The target is pathogenesis-related protein 1 from Pentapetalae: MAPQNAARAANRMPPLVWDERLAHYAQWYANQRREDCALRHSNGPYGENIFWGGGDGWIPADAVAAWVSESKWYNYWSNSCAGGQECGHYTQIVWSSTKRVGCARVVCDGGKGVFMTCNYDPPGNFIEERPY

The starting design is a 90-residue minibinder: SFDPMNRLRYFFANNQVGEKEMPYIKKMKKFLKEQKDKIENLSEKDLDELLEMISDFIIKLKKYGIEGISKKDLEKLLEKLLKFIEKKNQ

Predicted structure:
């Protein structure tokens, strides 16, 4: 949570509040990915950032750092992402109307890696809307 | 509460594609809007299944691009979605 809220504070956004219902949802979904470790969205009623890394040493701070680092490609003035890059993990983290977050991590079966997911409510990243 | 059209809005917010693939997404959204009344009758489980079929297509579209995934492939998906929606409304 702290790294996500640091990114929000840098943009004058109120901090996200940890929500146990979202964390429970994230844990349920992460458990469903344990067998295949596939980088797929849950397609539920929440905003969602997902992460996969090979091996078993990835921690939550690694996922958040990767997501927040997308800010270097995000152009606020044009509300666009540099060509060939993704900015949607960052924009969800800093989405002005989003208030709550919950996350989970699983080490996948058969050495397939680590899967992590965060869910956000209200959802962000609506097409043609700005994060802030 | 369960609102299928909001679920679709959230789905596309989470499953965005690049500029070259966006016409495929726009056509999907148009099709889904045309089916609004039938989609609003779906259970949450049936909507989840519908979204999974679309998600599979988007994952392939992002991996192979429009060079590997044709407009004919999109039309086949839409036909499959229509049959599913109609079956669940019987």
């Amino acid at each position: 949570m702290a790294p996500q809220n640091a990114a929000r504070a840098a943009n004058r956004m109120p901090p996200l509040v940890w929500d146990e219902r979202l964390a429970h949802y994230a844990q349920w979904y992460a458990n469903q990915r344990r067998e295949d470790c596939a980088l797929r969205h849950s397609n539920g009623p929440y905003g969602e950032n997902i992460f996969w890394g090979g091996g078993d040493g990835w921690i939550p701070a690694d996922a958040v750092a990767a997501w927040v680092s997308e800010s270097k490609w995000y152009n606020y003035w044009s509300n666009s992402c540099a060509g060939g890059q993704e900015c949607g993990h960052y924009t969800q983290i800093v989405w002005s109307s989003t208030k709550r977050v919950g996350c989970a991590r699983v080490v996948c079966d058969g050495g397939k890696g680590v899967f992590m997911t965060c869910n956000y409510d209200p959802p962000g990243n609506f097409i043609e809307e700005r994060p802030y | 509460s369960f609102d299928p059209m909001n679920r679709l809005r959230y789905f596309f917010a989470n499953n965005q594609v690049g500029e070259k693939e966006m016409p495929y997404i726009k056509k999907m959204k148009k099709f889904l809007k045309e089916q609004k009344d039938k989609i609003e009758n779906l259970s949450e489980k049936d909507l989840d299944e519908l979204l999974e079929m679309i998600s599979d297509f988007i994952i392939k579209l992002k991996k192979y691009g429009i060079e590997g995934i044709s407009k004919k492939d999109l039309e086949k998906l839409l036909e499959k979605l229509l049959k599913f929606i109609e079956k669940k409304n019987q």

The site lies mostly in the target's loops. The binder's helix 1 and the loop after it meet the target from His41 to Glu48 and from Pro123 to Glu129, while helix 3 reaches target Arg40, Asn43 and Glu86. Every structure and every effect on binding here is computed rather than measured. Each step mutates the running best, initially the starting design, and is compared with it.

## Step 1: Position 59

Is predicted binding weaker or stronger with I59E?

Result: Much weaker. Binder Ile59, in helix 3, rests against target Arg40. Glutamate might seem a natural partner for arginine, but the variant cannot be placed reliably on the target. One inference is that nonpolar contact matters more here than an opposite charge. Ile59 stays.

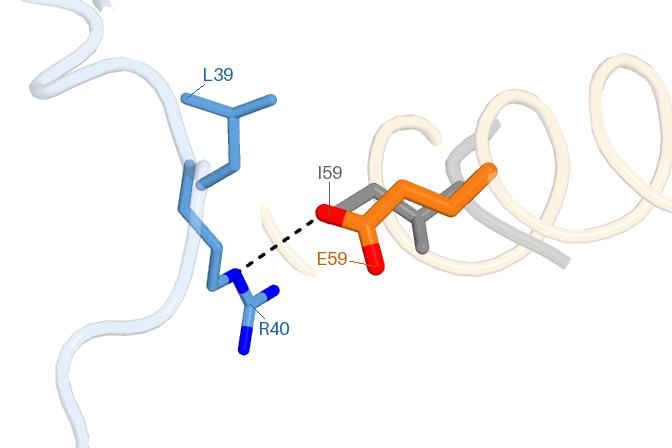
I59E beside target Leu39 and Arg40, with the old side chain in gray, the new one in orange and target residues in blue. Dashes in these pictures mark polar contacts in a single prediction; the text counts only contacts that most of the models share.

## Step 2: Positions 7 and 12

If we make R7I/F12V, do we lose predicted affinity?

Result: Yes, it falls steeply. In helix 1, binder Arg7 hydrogen-bonds to the backbone of target Asn43 and lies against Gly44 and Pro45, while binder Phe12 only grazes target Ile127. The variant yields no dependable complex. Isoleucine's side chain cannot form that hydrogen bond, making R7I the likelier cause, though the two mutations are not separated. Neither is kept.

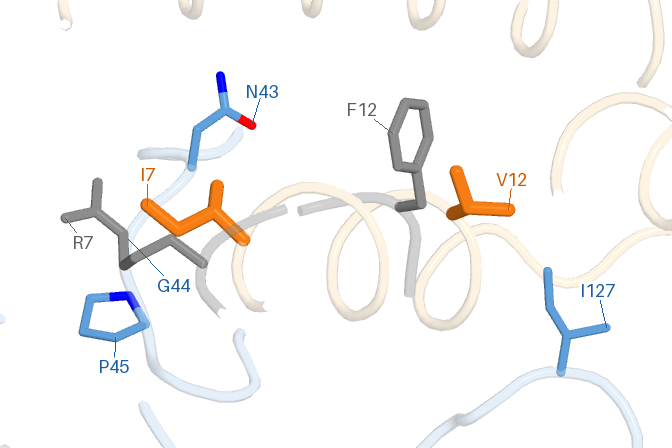
R7I/F12V with target Asn43, Gly44, Pro45 and Ile127.

## Step 3: Positions 55 and 56

Does S55E/D56N leave modelled binding unchanged?

Result: No, it goes far down. In helix 3, binder Ser55 lightly touches target Arg40 and Asn43, and binder Asp56 forms a salt bridge with that arginine. The variant's placement is uncertain. Asparagine removes the bridging charge, and glutamate may crowd a spot where serine fits, so either could contribute. Both are dropped.

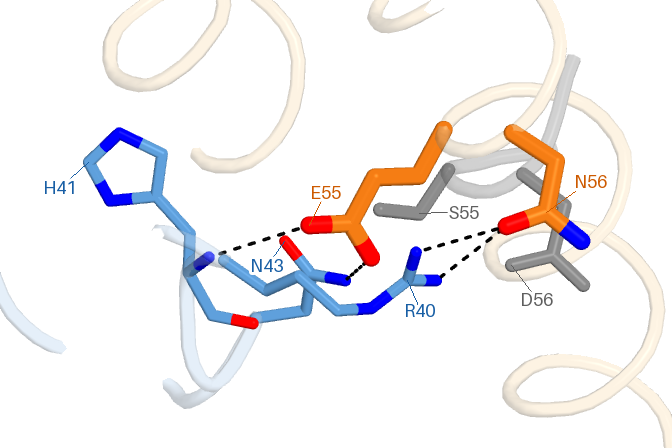
S55E/D56N near target Arg40, His41 and Asn43.

## Step 4: Positions 15 and 29

In which direction does N15H/K29L push predicted binding?

Result: Upward. In the binder's loop, Asn15 hydrogen-bonds to target Asn43, whereas His15 settles against target His41. Binder position 29, in helix 2, skims target Ile127 before and after. Elsewhere, binder Asn14 gains contact with target Gly47 and Glu48, and binder Lys26 gains a salt bridge to target Glu128. The histidine ring may seat the loop better, but the credit belongs to the pair. Both enter the running best.

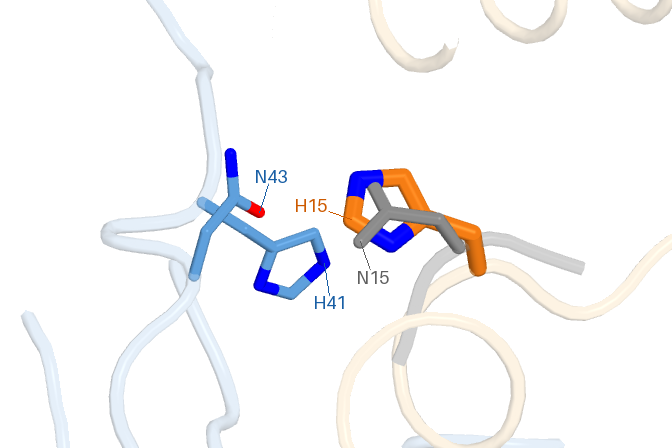
N15H with target His41 and Asn43.

## Step 5: Positions 14 and 59

Does N14K/I59Y reduce the binder's computed affinity for the target?

Result: Yes, it seems to decrease. Binder Asn14, in helix 1, hydrogen-bonds to the target backbone at Tyr46 and Glu48. Lys14 bonds to it at Ser42, Gly44 and Tyr46, keeping contact with His41 but losing Gly47. Binder Tyr59 spreads beyond target Arg40 to Ala38 and Leu39, and binder Ser55 gains a hydrogen bond to that arginine.

Meanwhile, binder Arg7 loses its packing against target Gly44 and Pro45, as does binder Ala13 against target Asn125. The larger side chains may make their new contacts at the expense of helix 1's fit. Neither is kept.

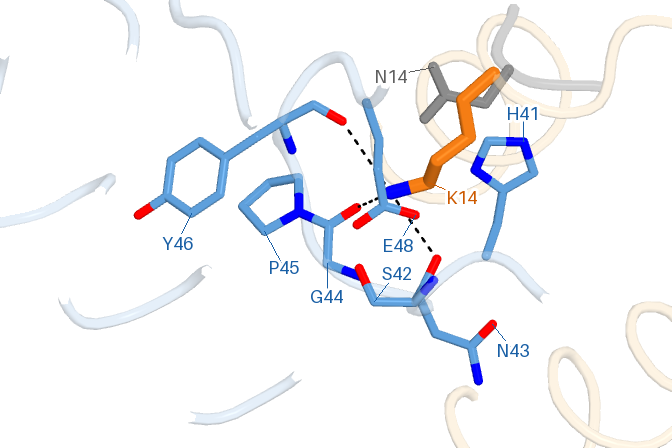
N14K among target His41, Ser42, Gly44, Tyr46 and Glu48.

## Step 6: Position 59

Is a gain, a loss or no change in affinity expected from I59D?

Result: A loss. Binder Ile59 leans on target Arg40, while Asp59 makes no lasting contact with the target. A short, charged side chain probably cannot replace isoleucine's hydrocarbon surface, in line with step 1. The running best is unchanged.

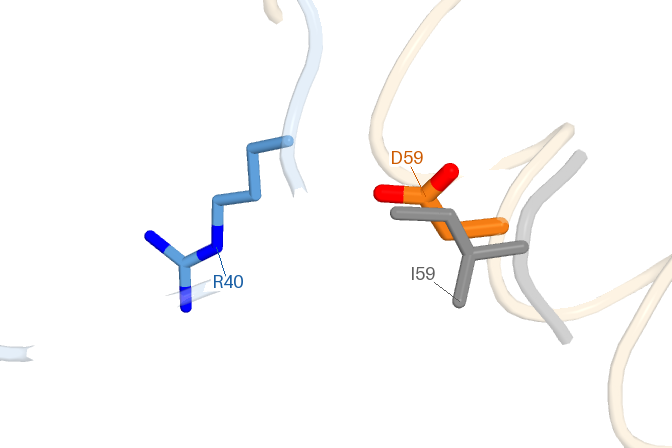
I59D beside target Arg40.

## Step 7: Positions 16 and 51

Is predicted binding weaker or stronger with Q16G/L51F?

Result: Stronger. Binder Gln16, in the loop, hydrogen-bonds to the backbone of target Asn125, and Gly16 has no persistent target contact. In helix 3, binder Phe51 lies against target Asn43 as leucine does, and binder Ser55 gains a hydrogen bond to the same residue. Glycine may relax the loop, or the aromatic ring may fit the target better; this step cannot tell which. Both are carried forward.

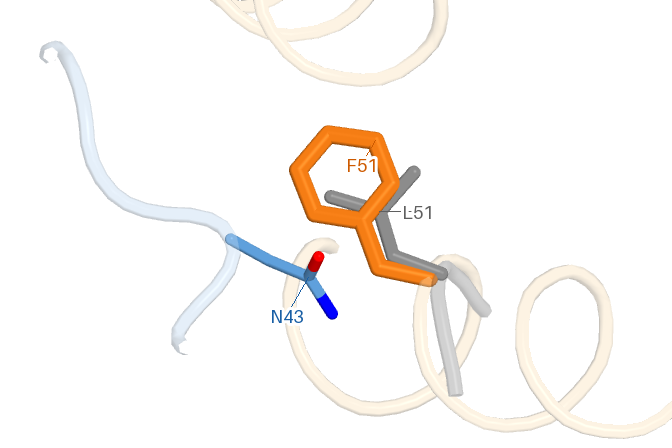
L51F next to target Asn43.

## Step 8: Positions 15 and 52

If we make H15T/E52D, do we lose modelled affinity?

Result: Yes, it falls. Binder Thr15 lacks histidine's contact with target His41, and binder Asn14 loses its packing against target Gly47 and Glu48. In helix 3, binder Glu52's salt bridge to target Arg40 gives way to a backbone hydrogen bond with Asp52. Both replacements may simply be too short, though their shares of the loss are unknown. Both are dropped.

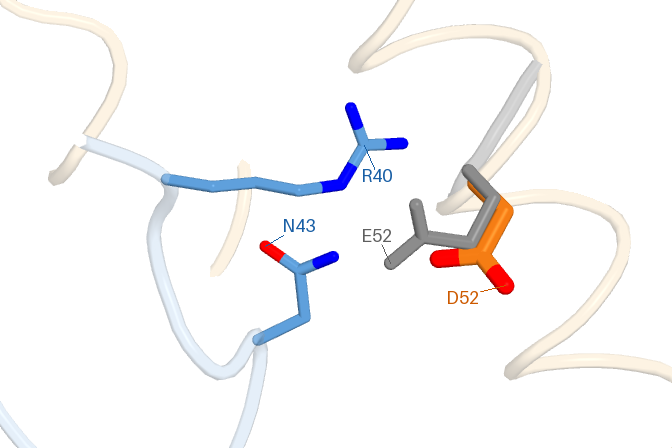
E52D with target Arg40 and Asn43.

## Step 9: Position 59

Does I59D leave predicted binding unchanged now that the running best carries Gly16 and Phe51?

Result: No, it goes down. This time binder Asp59 does form a salt bridge with target Arg40, in place of isoleucine's packing, while binder Ser55 loses its hydrogen bond to target Asn43. Even when the charges pair up, that appears insufficient to repay what is lost. Ile59 stays.

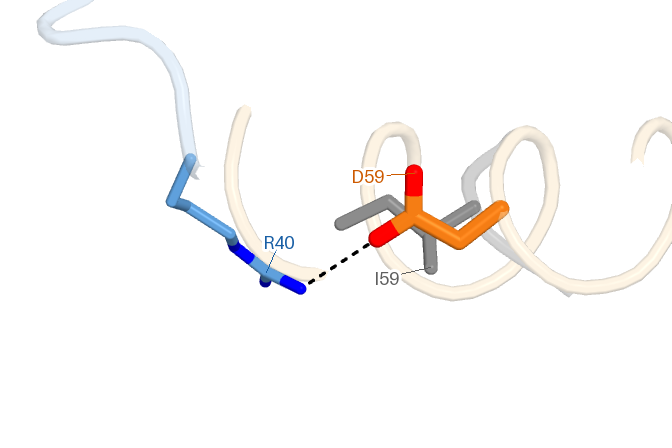
I59D and target Arg40.

## Step 10: Positions 56 and 59

In which direction does D56S/I59Q push computed binding?

Result: Sharply downward. Binder Asp56's salt bridge to target Arg40 disappears, and Ser56 offers no stable contact in return. Binder Gln59 only brushes target Leu39 and Arg40, and the bond from binder Ser55 to target Asn43 is lost. Giving up both charged and nonpolar contact with the arginine plausibly explains the size of the drop. Neither mutation is kept.

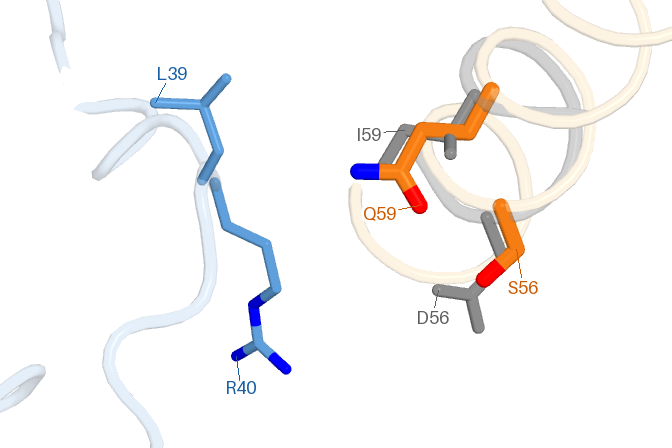
D56S/I59Q near target Leu39 and Arg40.

## Step 11: Position 9

Does R9F reduce the binder's predicted affinity for the target?

Result: Yes, it seems to decrease greatly. Binder Arg9, in helix 1, lies against target Phe126 and forms a salt bridge with Glu129. With Phe9, no trustworthy binding arrangement emerges, so there are no new contacts to inspect. A rigid, uncharged ring may be a poor substitute for a flexible, positive chain near the target's acidic Glu128 and Glu129. Arg9 stays in the binder.

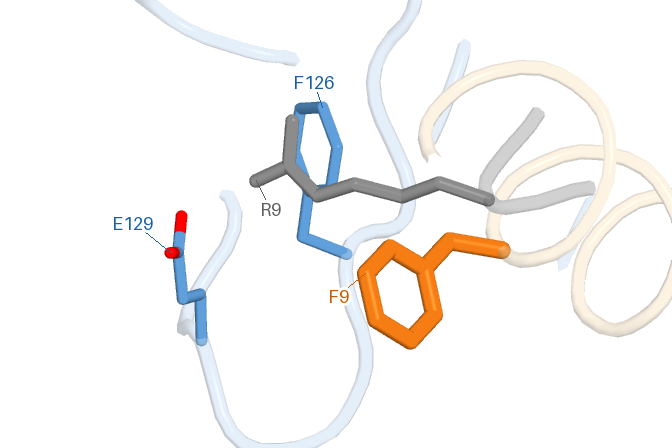
R9F with target Phe126 and Glu129.

## Step 12: Position 10

Is a gain, a loss or no change in affinity expected from Y10V?

Result: A gain. Binder Tyr10, in helix 1, sits on target Pro45, Pro123 and Phe126. Val10 keeps these partners and adds target Tyr46, while binder His15 gains a hydrogen bond to target Asn43. This patch of prolines and aromatic rings seems to suit a compact hydrophobic side chain, perhaps because the helix can settle closer. Y10V joins the running best.

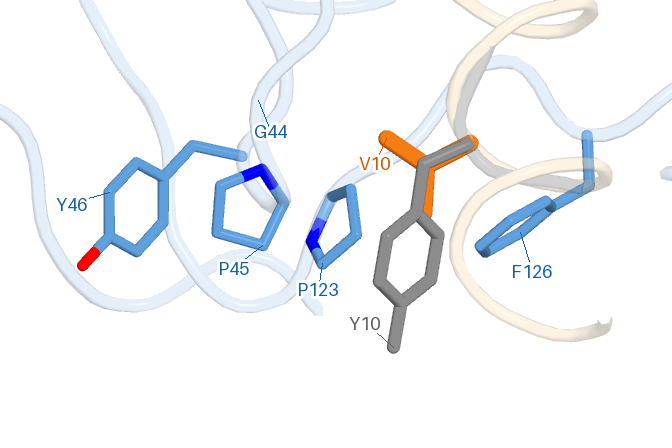
Y10V among target Pro45, Tyr46, Pro123 and Phe126.

## Step 13: Position 9

Is modelled binding weaker or stronger with R9K?

Result: Neither; it is about the same. Binder Lys9 retains arginine's contact with target Phe126 but loses the salt bridge to Glu129. That bridge therefore looks dispensable, and the drop in step 11 more likely reflects shape or overall charge. With no clear gain, the running best keeps Arg9.

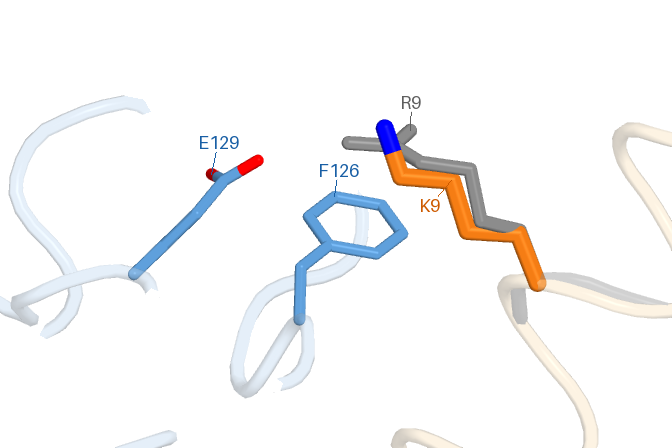
R9K beside target Phe126 and Glu129.

## Step 14: Position 7

If we make R7K, do we lose predicted affinity?

Result: Yes, it falls. Binder Lys7 still meets target Gly44, but lacks arginine's contact with Pro45 and its hydrogen bond to the Asn43 backbone. Binder His15 also loses its bond to target Asn43. Positive charge alone appears inadequate here, where arginine's flat guanidinium group can offer both hydrogen bonding and a broad surface. The binder keeps Arg7.

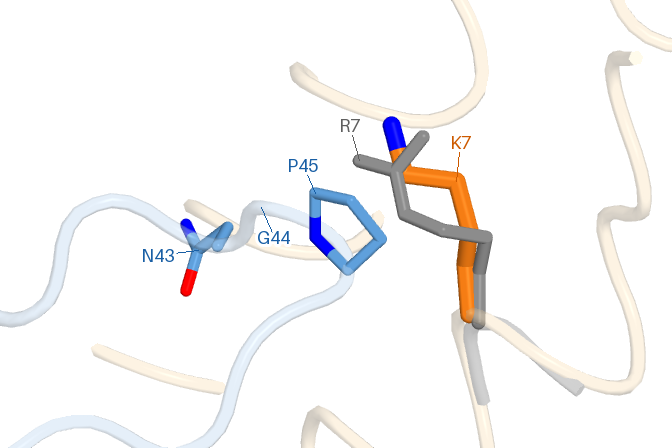
R7K with target Asn43, Gly44 and Pro45.

## Step 15: Positions 10 and 15

Does V10P/H15Y leave computed binding unchanged?

Result: No, it goes down a long way. Binder Val10 occupies the hydrophobic patch, and binder His15 engages target His41 and Asn43. The variant has no well-defined position on the target. Proline lacks a backbone amide hydrogen and may distort helix 1, while tyrosine may be too bulky for histidine's place. Neither cause is isolated, and both mutations are dropped.

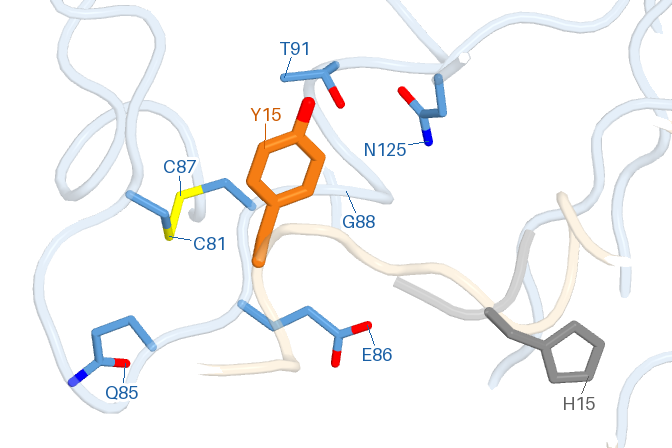
H15Y, with the variant laid onto the earlier design's pose, near target Gln85, Glu86, Cys87, Gly88 and Asn125.

## Step 16: Positions 29 and 48

In which direction does L29I/D48N push predicted binding?

Result: Nowhere; it roughly stays put. Binder position 29 grazes target Ile127 with either side chain. In helix 3, binder Asp48 has no regular target partner, and Asn48 only just reaches target Asn43. Both positions seem peripheral enough to tolerate conservative changes. The running best is unchanged.

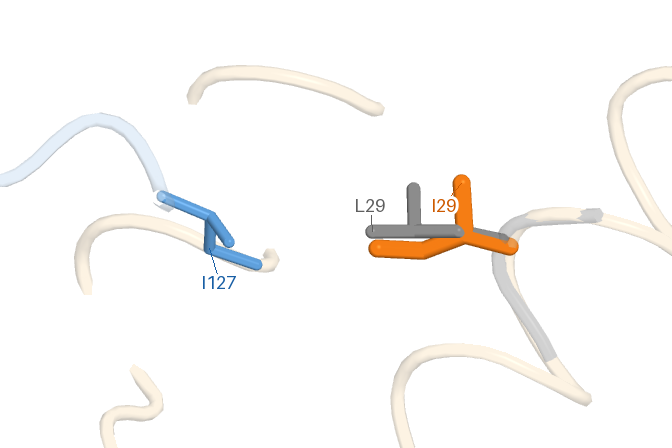
L29I next to target Ile127.

## Step 17: Position 10

Does V10I reduce the binder's modelled affinity for the target?

Result: No, it seems about steady. Binder Ile10 keeps valine's contacts with target Pro45, Pro123 and Phe126 but not Tyr46, and binder His15 loses its hydrogen bond to target Asn43. These are the very contacts gained in step 12, so they do not by themselves explain that improvement. A branched hydrophobic side chain smaller than tyrosine may be what counts. The binder keeps Val10.

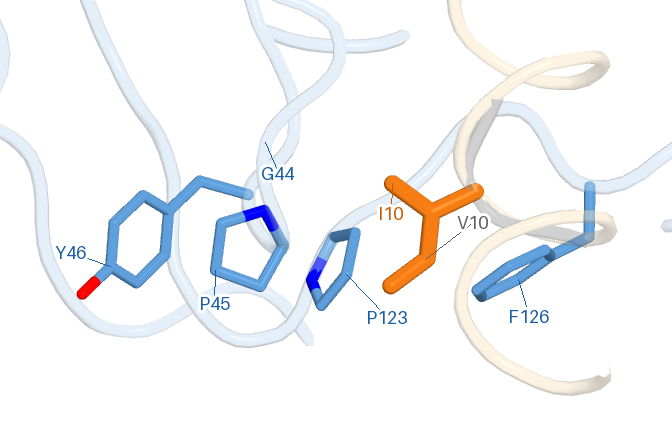
V10I among target Pro45, Tyr46, Pro123 and Phe126.

## The overall best

The best design carries Y10V/N15H/Q16G/K29L/L51F. It is predicted to bind far better than the start, and its interface is modelled with confidence.

Its sequence is: SFDPMNRLRVFFANHGVGEKEMPYIKKMLKFLKEQKDKIENLSEKDLDELFEMISDFIIKLKKYGIEGISKKDLEKLLEKLLKFIEKKNQ

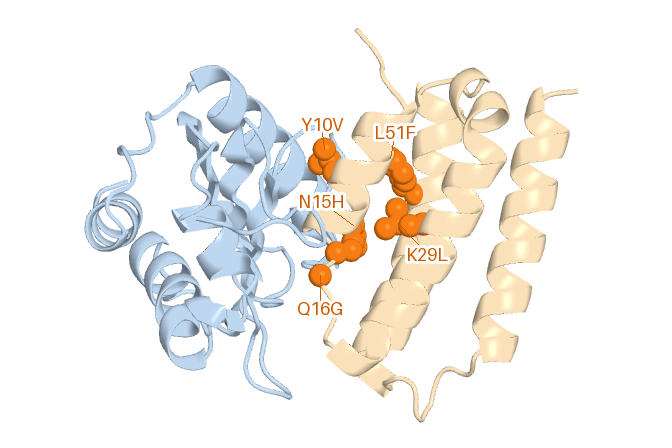
The whole final complex, with the target in pale blue, the binder in pale orange and side chains that differ from the start as orange spheres.

## What this target wants

In the binder's helix 1, the predictions favor arginine at position 7, against the target's Asn43 to Pro45 loop, and valine or isoleucine at 10, on target Pro45, Pro123 and Phe126. Binder position 9 accepts arginine or lysine beside target Phe126. Binder Asn14, bonding to the target backbone, and His15, against target His41, are also favored, though only paired mutations test them.

In helix 3, the predictions favor surrounding target Arg40 with hydrophobic Ile59 and acidic Glu52 and Asp56, while binder Phe51 and Ser55 meet target Asn43. Of these, only position 59 is tested alone. Binder Gly16 and Leu29 likewise arrive with partners, so their own value is uncertain.

The predictions argue against acids at binder position 59, lysine at 7 and aromatic side chains such as Phe9 or Tyr10. Less directly, they also disfavor isoleucine at 7, proline at 10, lysine at 14, threonine or tyrosine at 15, a shorter acid at 52 and a neutral residue at 56.